# Design review: a nanobody against pyridoxamine-phosphate oxidase

The target is pyridoxamine-phosphate oxidase from Cyclobacteriaceae.

Target sequence: MLIKKEYSYDTSFQAIKHELHRGVLDKKHPFRFVVLSTIGVHGPDSRYTVLRAVDEGLHFFIYTDSRSEKVKELQAQPFAALLFYHPKKRFQVRIQVKSLIHHQNDIAQQHWKKVQGEGRKAYNSILSPGTSIEIPDEAFAWNENLEDFFFFTVLELIPSSIELLQLNALEHLRIKFTAVNDQWSGQWLAP

Starting nanobody, numbered, like the target, sequentially from its first residue: QVQLVESGGGLVQAGGSLRLSCAASGFTFSDSSMYWYRQAPGKEREWVAAISSDGSITRYADSVKGRFTISRDNAKNTVYLQMNSLKPEDTAVYYCNVDVYSRSKGLNEYWGQGTQVTVSA

The predicted pose of the binder on its target:
Amino acid sequence: MLIKKEYSYDTSFQAIKHELHRGVLDKKHPFRFVVLSTIGVHGPDSRYTVLRAVDEGLHFFIYTDSRSEKVKELQAQPFAALLFYHPKKRFQVRIQVKSLIHHQNDIAQQHWKKVQGEGRKAYNSILSPGTSIEIPDEAFAWNENLEDFFFFTVLELIPSSIELLQLNALEHLRIKFTAVNDQWSGQWLAP
Amino acid sequence: QVQLVESGGGLVQAGGSLRLSCAASGFTFSDSSMYWYRQAPGKEREWVAAISSDGSITRYADSVKGRFTISRDNAKNTVYLQMNSLKPEDTAVYYCNVDVYSRSKGLNEYWGQGTQVTVSA
């Protein structure tokens, strides 16, 4: 369990915030993988992504390719959702976010320095993500200069609300935090 | 098997400093992020500081940022909390905490017994 019904709103918020930070501090933490849901042309679109950073302002950072469908979708509609699940503590965190796309700017360059070695191939593929191919081996080709970050893209995701659902037999807890004027306001909800 | 033993607590006057240590055993220390928590009388346990397994990333609760410094020595299997400019509201039992991964059990959380810090006005 992450929270108790006796917790104040601030205590519950700090517990959620801290658990989100654990997702980037520990490579084995389940919050390393997060579902990013975007507004697609044919309705909702979703995929797992890797949580790369959470800053002290609680902005979330995800790395991707500028040619990907998720980037095109966020360029058209910047609103998205993040969904985290902790299978052992049995709770989910649902976060409404607005995206800022960093591509070929100082922020993208700063984060590119953190992408090491062979990991840079993920952002230097010859074929763009989602390109139709006849056999899988056609996708295993990379640009010669892995120092280039021409397609590397950083999604900065700024939260407007954070909602926890904690499962505990008959005593599920649901709590929502909403950002208002740079302050977080909590509200218990029916599960 | 997993053991965390805190030390270095005590009585100190406001404005003073203390250094807490947490000796770890029973797991691969260099693979694990380490955390400090505290619990004041009548309050819930709260997070204080975190450090990544290689020490490259640190994080702090707002109430201690700029005053406390977390560090680790992977050769000695020890995590430290340097507490400067102590205030009476820092009075609490301080706990060392770790998540330990095993293939058979997955990720499990462990706690030390705690060390008392008392800051007098």
């Amino acid at each position: 369990m992450l929270i108790k019904k006796e917790y104040s709103y601030d205590t519950s918020f700090q517990a959620i915030k801290h658990e989100l930070h654990r997702g980037v501090l520990d490579k084995k933490h389940p919050f390393r993988f997060v579902v990013l849901s975007t507004i697609g042309v044919h309705g909702p679109d979703s995929r797992y992504t890797v949580l790369r950073a959470v800053d002290e302002g609680l902005h979330f950072f995800i790395y991707t390719d500028s040619r990907s469908e998720k980037v095109k979708e966020l360029q058209a509609q910047p609103f998205a959702a993040l969904l985290f699940y902790h299978p052992k503590k049995r709770f989910q965190v649902r976060i409404q976010v607005k995206s800022l796309i960093h591509h070929q700017n100082d922020i993208a360059q700063q984060h590119w320095k953190k992408v090491q070695g062979e990991g840079r191939k993920a952002y230097n593929s010859i074929l763009s993500p989602g390109t139709s191919i006849e056999i899988p081996d056609e996708a295993f080709a990379w640009n010669e200069n892995l120092e280039d970050f021409f397609f590397f893209t950083v999604l900065e995701l700024i939260p407007s609300s954070i909602e926890l659902l904690q499962l505990n037999a008959l005593e599920h807890l649901r709590i929502k935090f909403t950002a208002v004027n740079d302050q977080w306001s909590g509200q218990w909800l029916a599960p | 098997q997993v053991q965390l033993v805190e030390s270095g607590g005590g009585l100190v006057q406001a404005g003073g400093s203390l250094r807490l240590s947490c000796a770890a055993s029973g797991f691969t220390f260099s693979d694990s992020s380490m955390y400090w928590y505290r619990q004041a009388p009548g309050k819930e346990r709260e997070w204080v500081a975190a450090i990544s397994s290689d020490g490259s990333i640190t994080r702090y609760a707002d109430s201690v940022k700029g005053r406390f410094t977390i560090s680790r020595d992977n050769a000695k299997n020890t995590v430290y909390l340097q507490m400067n400019s102590l205030k009476p509201e820092d009075t609490a039992v301080y706990y060392c905490n770790v998540d330990v991964y095993s293939r058979s059990k997955g990720l499990n959380e462990y706690w030390g017994q705690g060390t008392q810090v008392t800051v007098s006005a």

Every structure and ranking below came from computation; no binding was measured in a laboratory.

## Round 1: Y35W

Binder residue Y35, in CDR1, packed against H18 and R22 of the target. The substitution exchanged one aromatic side chain for a larger one.

It ranked better than the start and became the running best. W35 kept both neighbours and added L25, while D31 of the binder gained a salt bridge with target K27. Some contacts went, including Y101 against K28. The broader aromatic surface probably helped, since it covered more of the target.

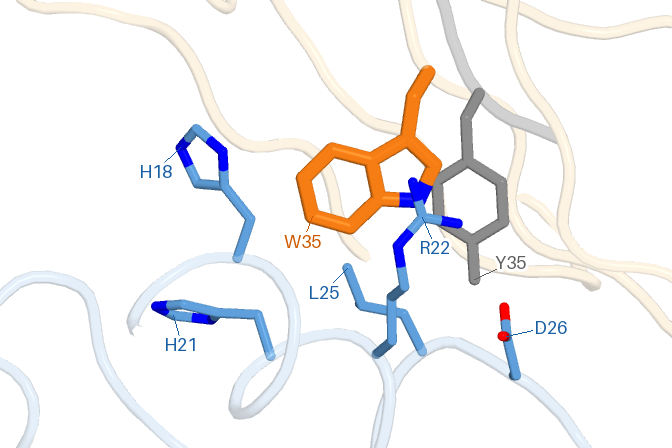
Y35W beside target residues H18, R22 and L25, with the old side chain in gray, the new one in orange and the target in blue. Only one of the repeated predictions is pictured each time, with dashes for its possible hydrogen bonds; the text follows the consensus of the predictions, so the two can differ.

## Round 2: D99S + E109D

Both residues are in CDR3. D99 formed salt bridges with target R22 and K89, though it also lay near the acidic E19 and D26. E109 made only slight contact with R22 and K89. The substitutions put a neutral serine at 99 and a shorter acid at 109.

This pair ranked far worse, and the Y35W design remained the running best. The prediction gave no binding position firm enough to read contacts from. Losing the negative charge that faced R22 and K89 is a likely cause, but the shortened acid at 109 changed too.

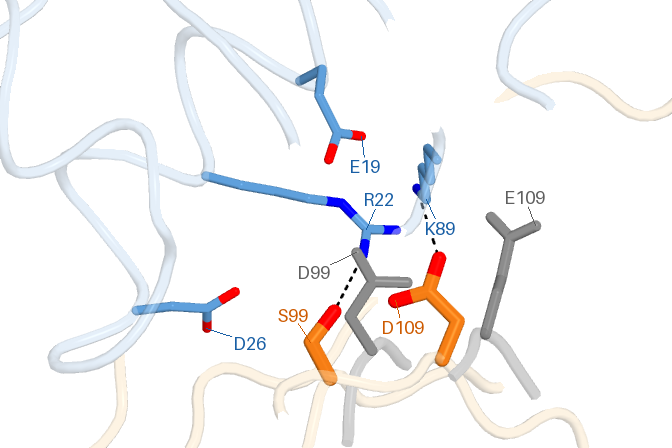
D99S + E109D near target residues E19, R22, D26 and K89.

## Round 3: S53K + V98S

S53, in CDR2, shared a backbone-to-backbone hydrogen bond with target L25. V98, in CDR3, just reached R22. One substitution introduced a long, positively charged side chain, and the other made a greasy position polar.

The result was far worse, so the running best did not change. No reliable placement emerged. The earlier contacts don't explain the size of the drop, because the bond at 53 came from the backbone, which lysine also has.

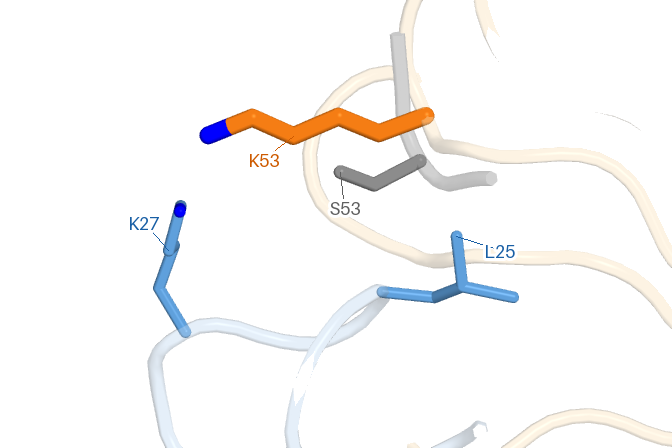
S53K near target residues L25 and K27.

## Round 4: W35S + S52M

W35 packed on H18, R22 and L25. S52, in CDR2, lay against L25. Here the large aromatic gave way to a small polar residue, while a small polar residue gave way to a long, greasy one.

The pair ranked far better and was carried forward as the running best. S35 hydrogen-bonded to H18, and M52 still packed on L25. Y37 and E44 gained packing on H18 and Y7, but D31 lost its contacts with K27. Methionine suits a leucine neighbour, which may have helped, yet the contacts don't separate the two substitutions.

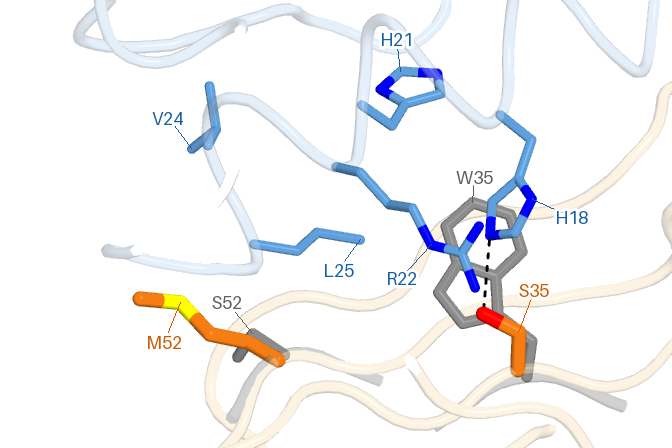
W35S + S52M around target residues H18, R22 and L25.

## Round 5: S33E + R59T

S33, in CDR1, packed on L25 and hydrogen-bonded to D26 through both its backbone and its side chain. R59, in CDR2, packed on H21 and E56 and hydrogen-bonded to the backbone of V54. The substitutions made 33 acidic and 59 short and uncharged.

This version ranked worse and was set aside. The binder settled in a different position, with E33 on L25 and T59 against H18, H21, R22 and L25. Threonine's shorter side chain may have cost the bond to V54, but the shift makes it hard to assign blame.

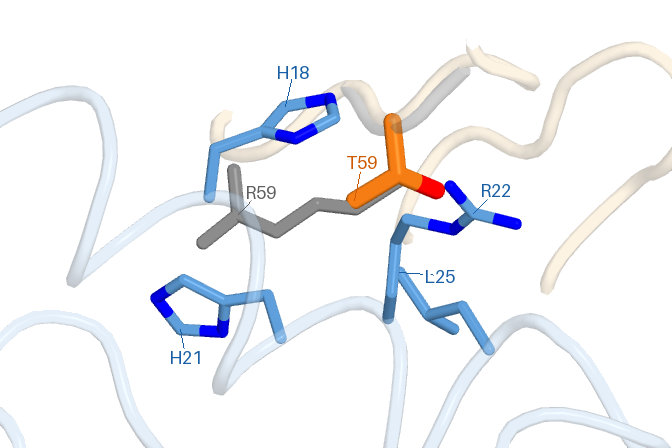
R59T near target residues H18, H21, R22 and L25, with the old binder laid onto the new position.

## Round 6: S33K + R59T

The same two positions changed, from the same contacts: S33 with L25 and D26, and R59 with H21, V54 and E56. This time 33 received a positive charge, opposite in sign to D26.

The outcome was far worse, leaving the running best in place. No trustworthy arrangement was predicted. An attractive charge near D26 was evidently not enough, perhaps because lysine is much bulkier than serine, though R59T may also have contributed.

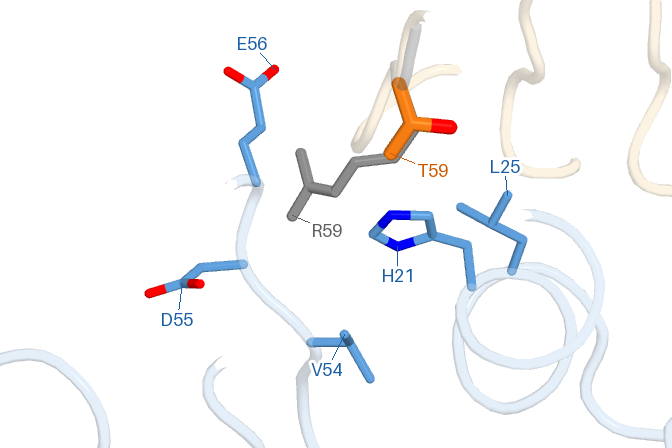
R59T near target residues H21, V54, D55 and E56, laid onto the earlier design's position.

## Round 7: A50L + R59T

A50, in CDR2, came only just within reach of H18 and L25. R59 again began with its contacts to H21, E56 and the V54 backbone. Leucine enlarged position 50 as threonine shortened 59.

Despite some new contacts, the pair ranked far worse and was not kept. L50 packed on H21, R22 and L25, whereas T59 retained only H21. S35 gained a hydrogen bond to R22, but S33 lost L25 and E109 lost its salt bridge with R22. The bulk of leucine may have disturbed its surroundings, though the pairing leaves that unsettled.

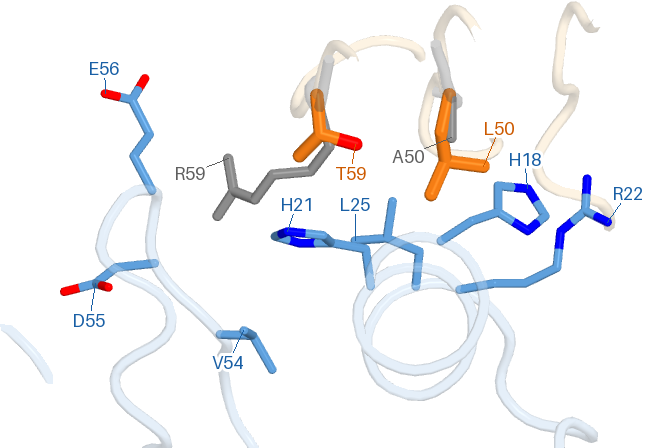
A50L + R59T among target residues H18, H21, R22, L25 and E56.

## Round 8: S33N

S33 was changed alone. It packed on L25 and made backbone and side-chain hydrogen bonds to D26. Asparagine is also polar and uncharged, but larger.

It ranked far worse, and the round 4 design stayed on as the running best. The predicted complex was too uncertain to show what replaced the old contacts. Since asparagine can also hydrogen-bond, its extra size is the likelier problem.

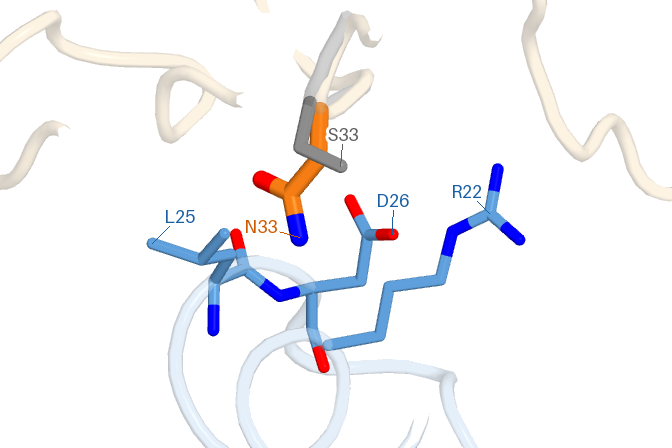
S33N near target residues R22, L25 and D26, laid onto the earlier design's position.

## Round 9: D99S

This substitution tested 99 by itself. D99 held a salt bridge with R22 while lying close to the like-charged E19 and D26. Serine removed both the attraction and the repulsion.

The design fell far behind the running best, which was retained. Its binding position could not be predicted with confidence. The loss of negative charge opposite R22 probably outweighed any relief from the nearby acids.

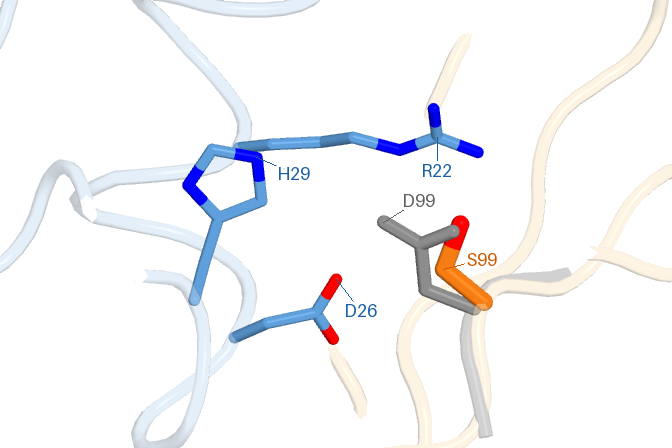
D99S near target residues R22, D26 and H29, laid onto the earlier design's position.

## Round 10: I57L + R59W

I57, in CDR2, packed on L25, and R59 touched H21, E56 and the V54 backbone. Leucine kept 57 greasy, while tryptophan gave 59 a large aromatic in place of a positive charge.

The pair ranked far worse, with no change to the running best. No dependable interface was predicted. Losing arginine's charge near E56 may have mattered, but the substitution at 57 was not tested separately.

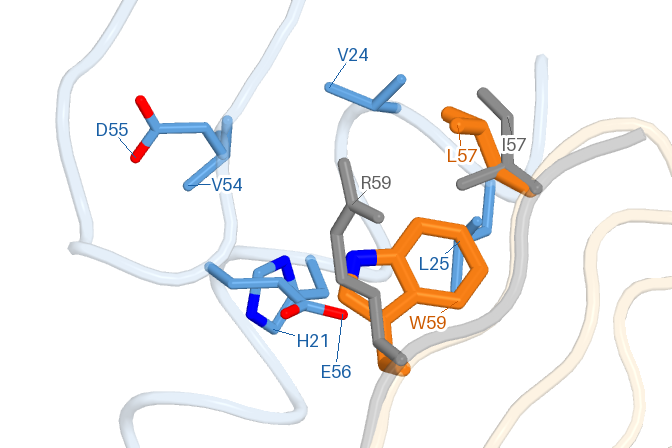
I57L + R59W near target residues H21, L25, V54 and E56, laid onto the earlier design's position.

## Round 11: S35W + N97G

S35 hydrogen-bonded to H18, and N97, in CDR3, to R22. The substitutions returned tryptophan to 35, with M52 still present, and removed the side chain at 97.

This combination ranked better and became the running best. W35 packed on H18 and R22, while G97 had no lasting contact. D62 gained packing on Q14 and L107 on K28, and D99 no longer sat near E19. The aromatic surface may have compensated for the lost hydrogen bonds, but neither substitution was isolated.

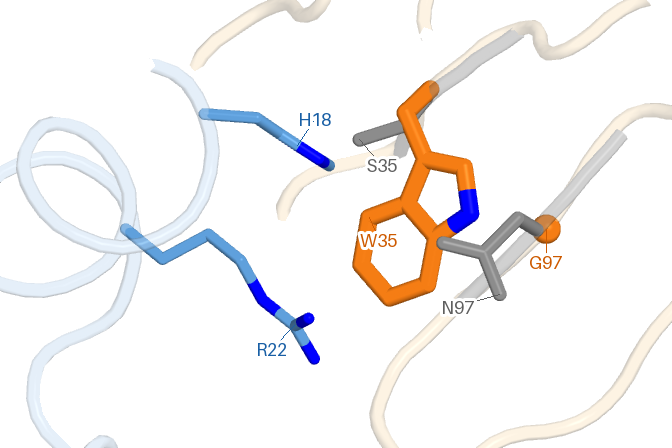
S35W + N97G beside target residues H18 and R22.

## Round 12: W35E + T58I

W35 packed on H18 and R22, and T58, in CDR2, grazed E56. Glutamate replaced the aromatic with a negative charge, and isoleucine made 58 greasy.

Far worse was the verdict, and the round 11 design remained the running best. The prediction did not settle on a usable position. A negative charge near R22 might have looked favorable, so the contacts alone don't account for the failure.

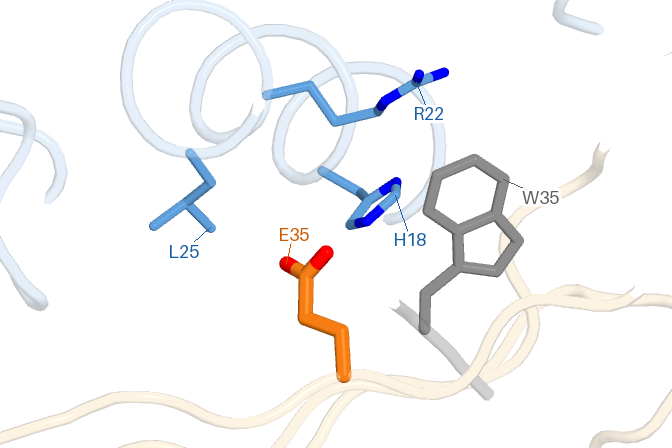
W35E near target residues H18, R22 and L25.

## Round 13: D99N + Y101F

D99 held its salt bridge with R22 near the like-charged D26. Y101, also in CDR3, packed on K28. Asparagine removed the charge, and phenylalanine kept the ring but not the hydroxyl.

The pair ranked far worse and was dropped. No firm set of contacts could be read. Loss of the charge facing R22 is the likelier reason, as phenylalanine kept the aromatic character at 101.

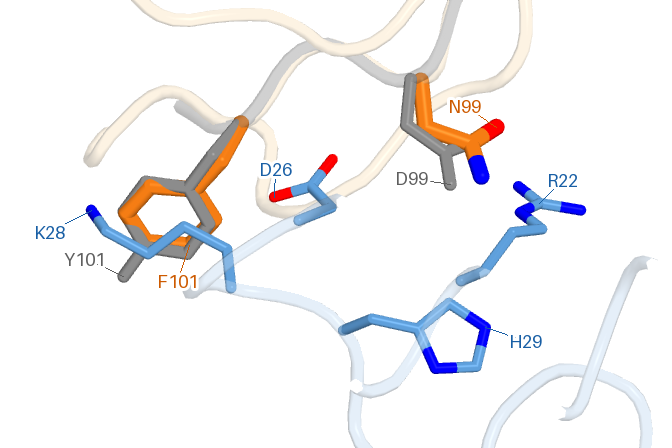
D99N + Y101F near target residues R22, D26 and K28, laid onto the earlier design's position.

## Round 14: S53E + Y101L

S53 lay at the edge of contact with L25, and Y101 packed on K28. The substitutions gave 53 a negative charge and replaced the aromatic at 101 with a greasy, non-aromatic residue.

Again the ranking was far worse, and the running best stood. The interface could not be modelled reliably. Leucine lacks the aromatic ring that suits a lysine neighbour, a possible reason, though S53E may be equally responsible.

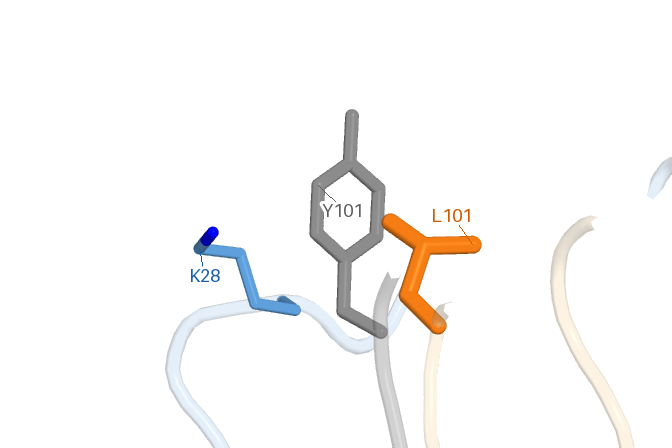
Y101L near target residue K28, laid onto the earlier design's position.

## Round 15: S53T + D99E

S53 had its marginal contact with L25, and D99 its salt bridge with R22 close to D26. Both substitutions were conservative: threonine is slightly larger than serine, and glutamate is a longer acid than aspartate.

Even so, the design ranked far worse and was not adopted. T53 changed little. E99 formed salt bridges with R22 and K89, but came close to both E19 and D26. D62 lost Q14, and L107 lost K28. The longer acid may have met more repulsion, although S53T came with it.

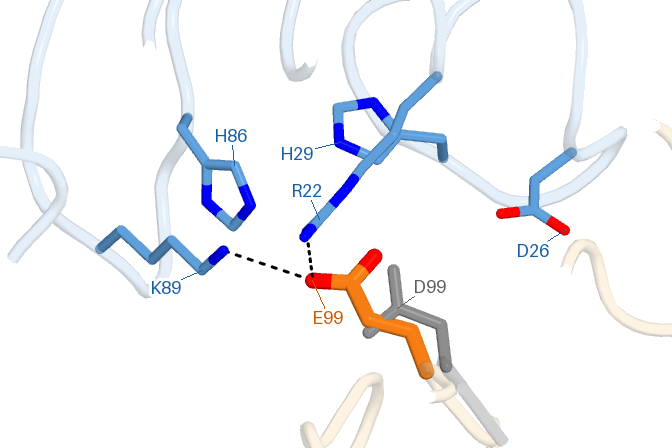
D99E near target residues R22, D26 and K89.

## Round 16: T58L + R59K

T58 brushed E56. R59 packed on H21, D55 and E56 and hydrogen-bonded to the V54 backbone. Leucine made 58 greasy, and lysine preserved the positive charge at 59.

The pair ranked far worse, so the running best was unchanged. K59 kept H21 and the V54 bond and formed a salt bridge with E56, but lost D55. Elsewhere, D99 lost its salt bridge with R22, which may explain much of the fall; which substitution caused that is unclear.

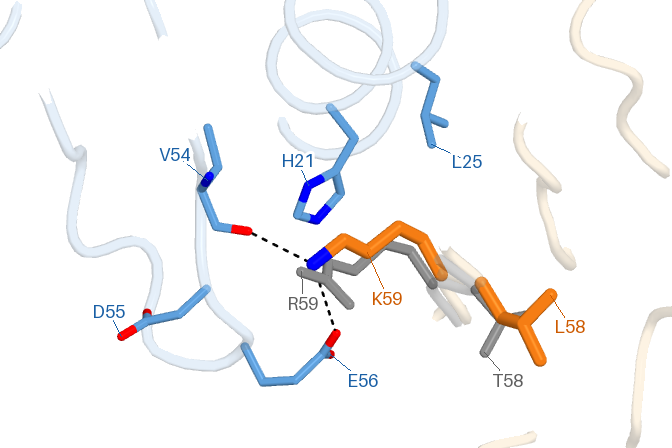
T58L + R59K near target residues H21, V54, D55 and E56.

## Round 17: D99Y + N108P

D99 paired with R22 near D26, and N108, in CDR3, hydrogen-bonded to K88. Tyrosine put an uncharged aromatic at 99, and proline removed the polar side chain at 108.

The outcome was far worse, and the running best held. No credible binding position was found. Both substitutions removed groups suited to positively charged target residues, a plausible cause that cannot be divided between them.

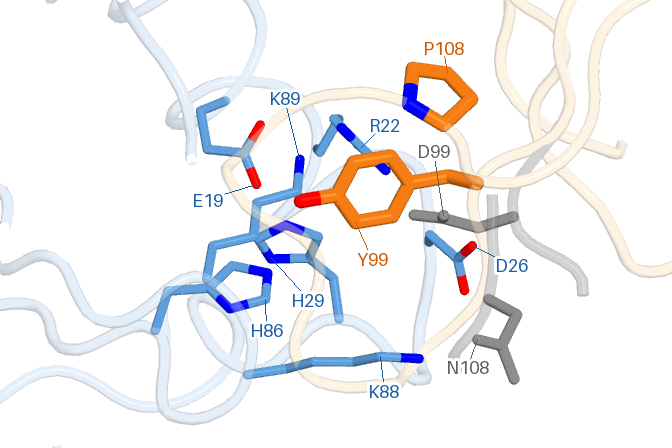
D99Y + N108P near target residues R22, D26, K88 and K89, laid onto the earlier design's position.

## The final design

The overall best was the round 11 design, which carries Y35W + S52M + N97G relative to the start. It ranked far better than the starting nanobody, with a confidently predicted interface.

Final sequence: QVQLVESGGGLVQAGGSLRLSCAASGFTFSDSSMWWYRQAPGKEREWVAAIMSDGSITRYADSVKGRFTISRDNAKNTVYLQMNSLKPEDTAVYYCGVDVYSRSKGLNEYWGQGTQVTVSA

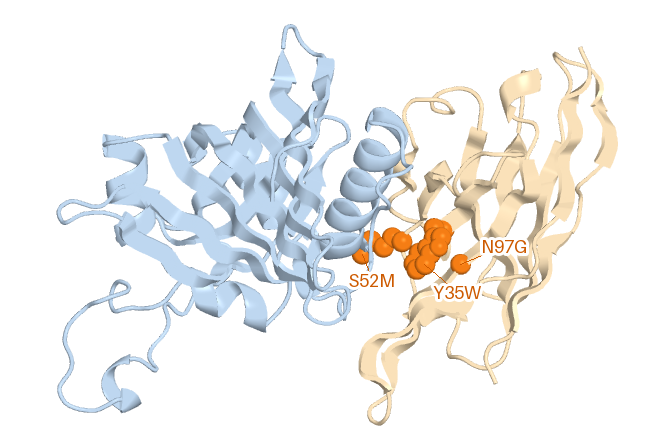
The whole final complex, with the target in pale blue, the binder in pale orange and the changed side chains as orange spheres.

## What this target wants from a binder

The predictions favor a negative charge at 99, facing target R22. Serine alone failed there, and asparagine, tyrosine and even the longer glutamate failed in pairs, so aspartate is the residue to keep. E109 adds salt bridges with R22 and K89 in the final model, but its own importance was never isolated.

At 35, tryptophan suits H18 and R22. It helped alone in round 1 and again alongside N97G, although serine also appeared in a successful pair. Glutamate there is best avoided, with the caution that T58I accompanied it. Methionine at 52 offers a greasy partner for L25, and glycine at 97 was tolerated, but neither was tested alone.

Position 33 favors a small serine: asparagine failed alone, and glutamate and lysine failed alongside R59T. Arginine at 59 also looks worth keeping for H21, D55, E56 and the V54 backbone, since threonine, tryptophan and lysine all appeared in losing pairs. Changes at 53 fared badly too, always with a partner.

Around the edge, the final model favors an aromatic at 101 against K28, a greasy residue at 107 against K28 and H29, and a polar one at 108 for K88. Above all, the predictions advise against removing the acid at 99 or enlarging 33.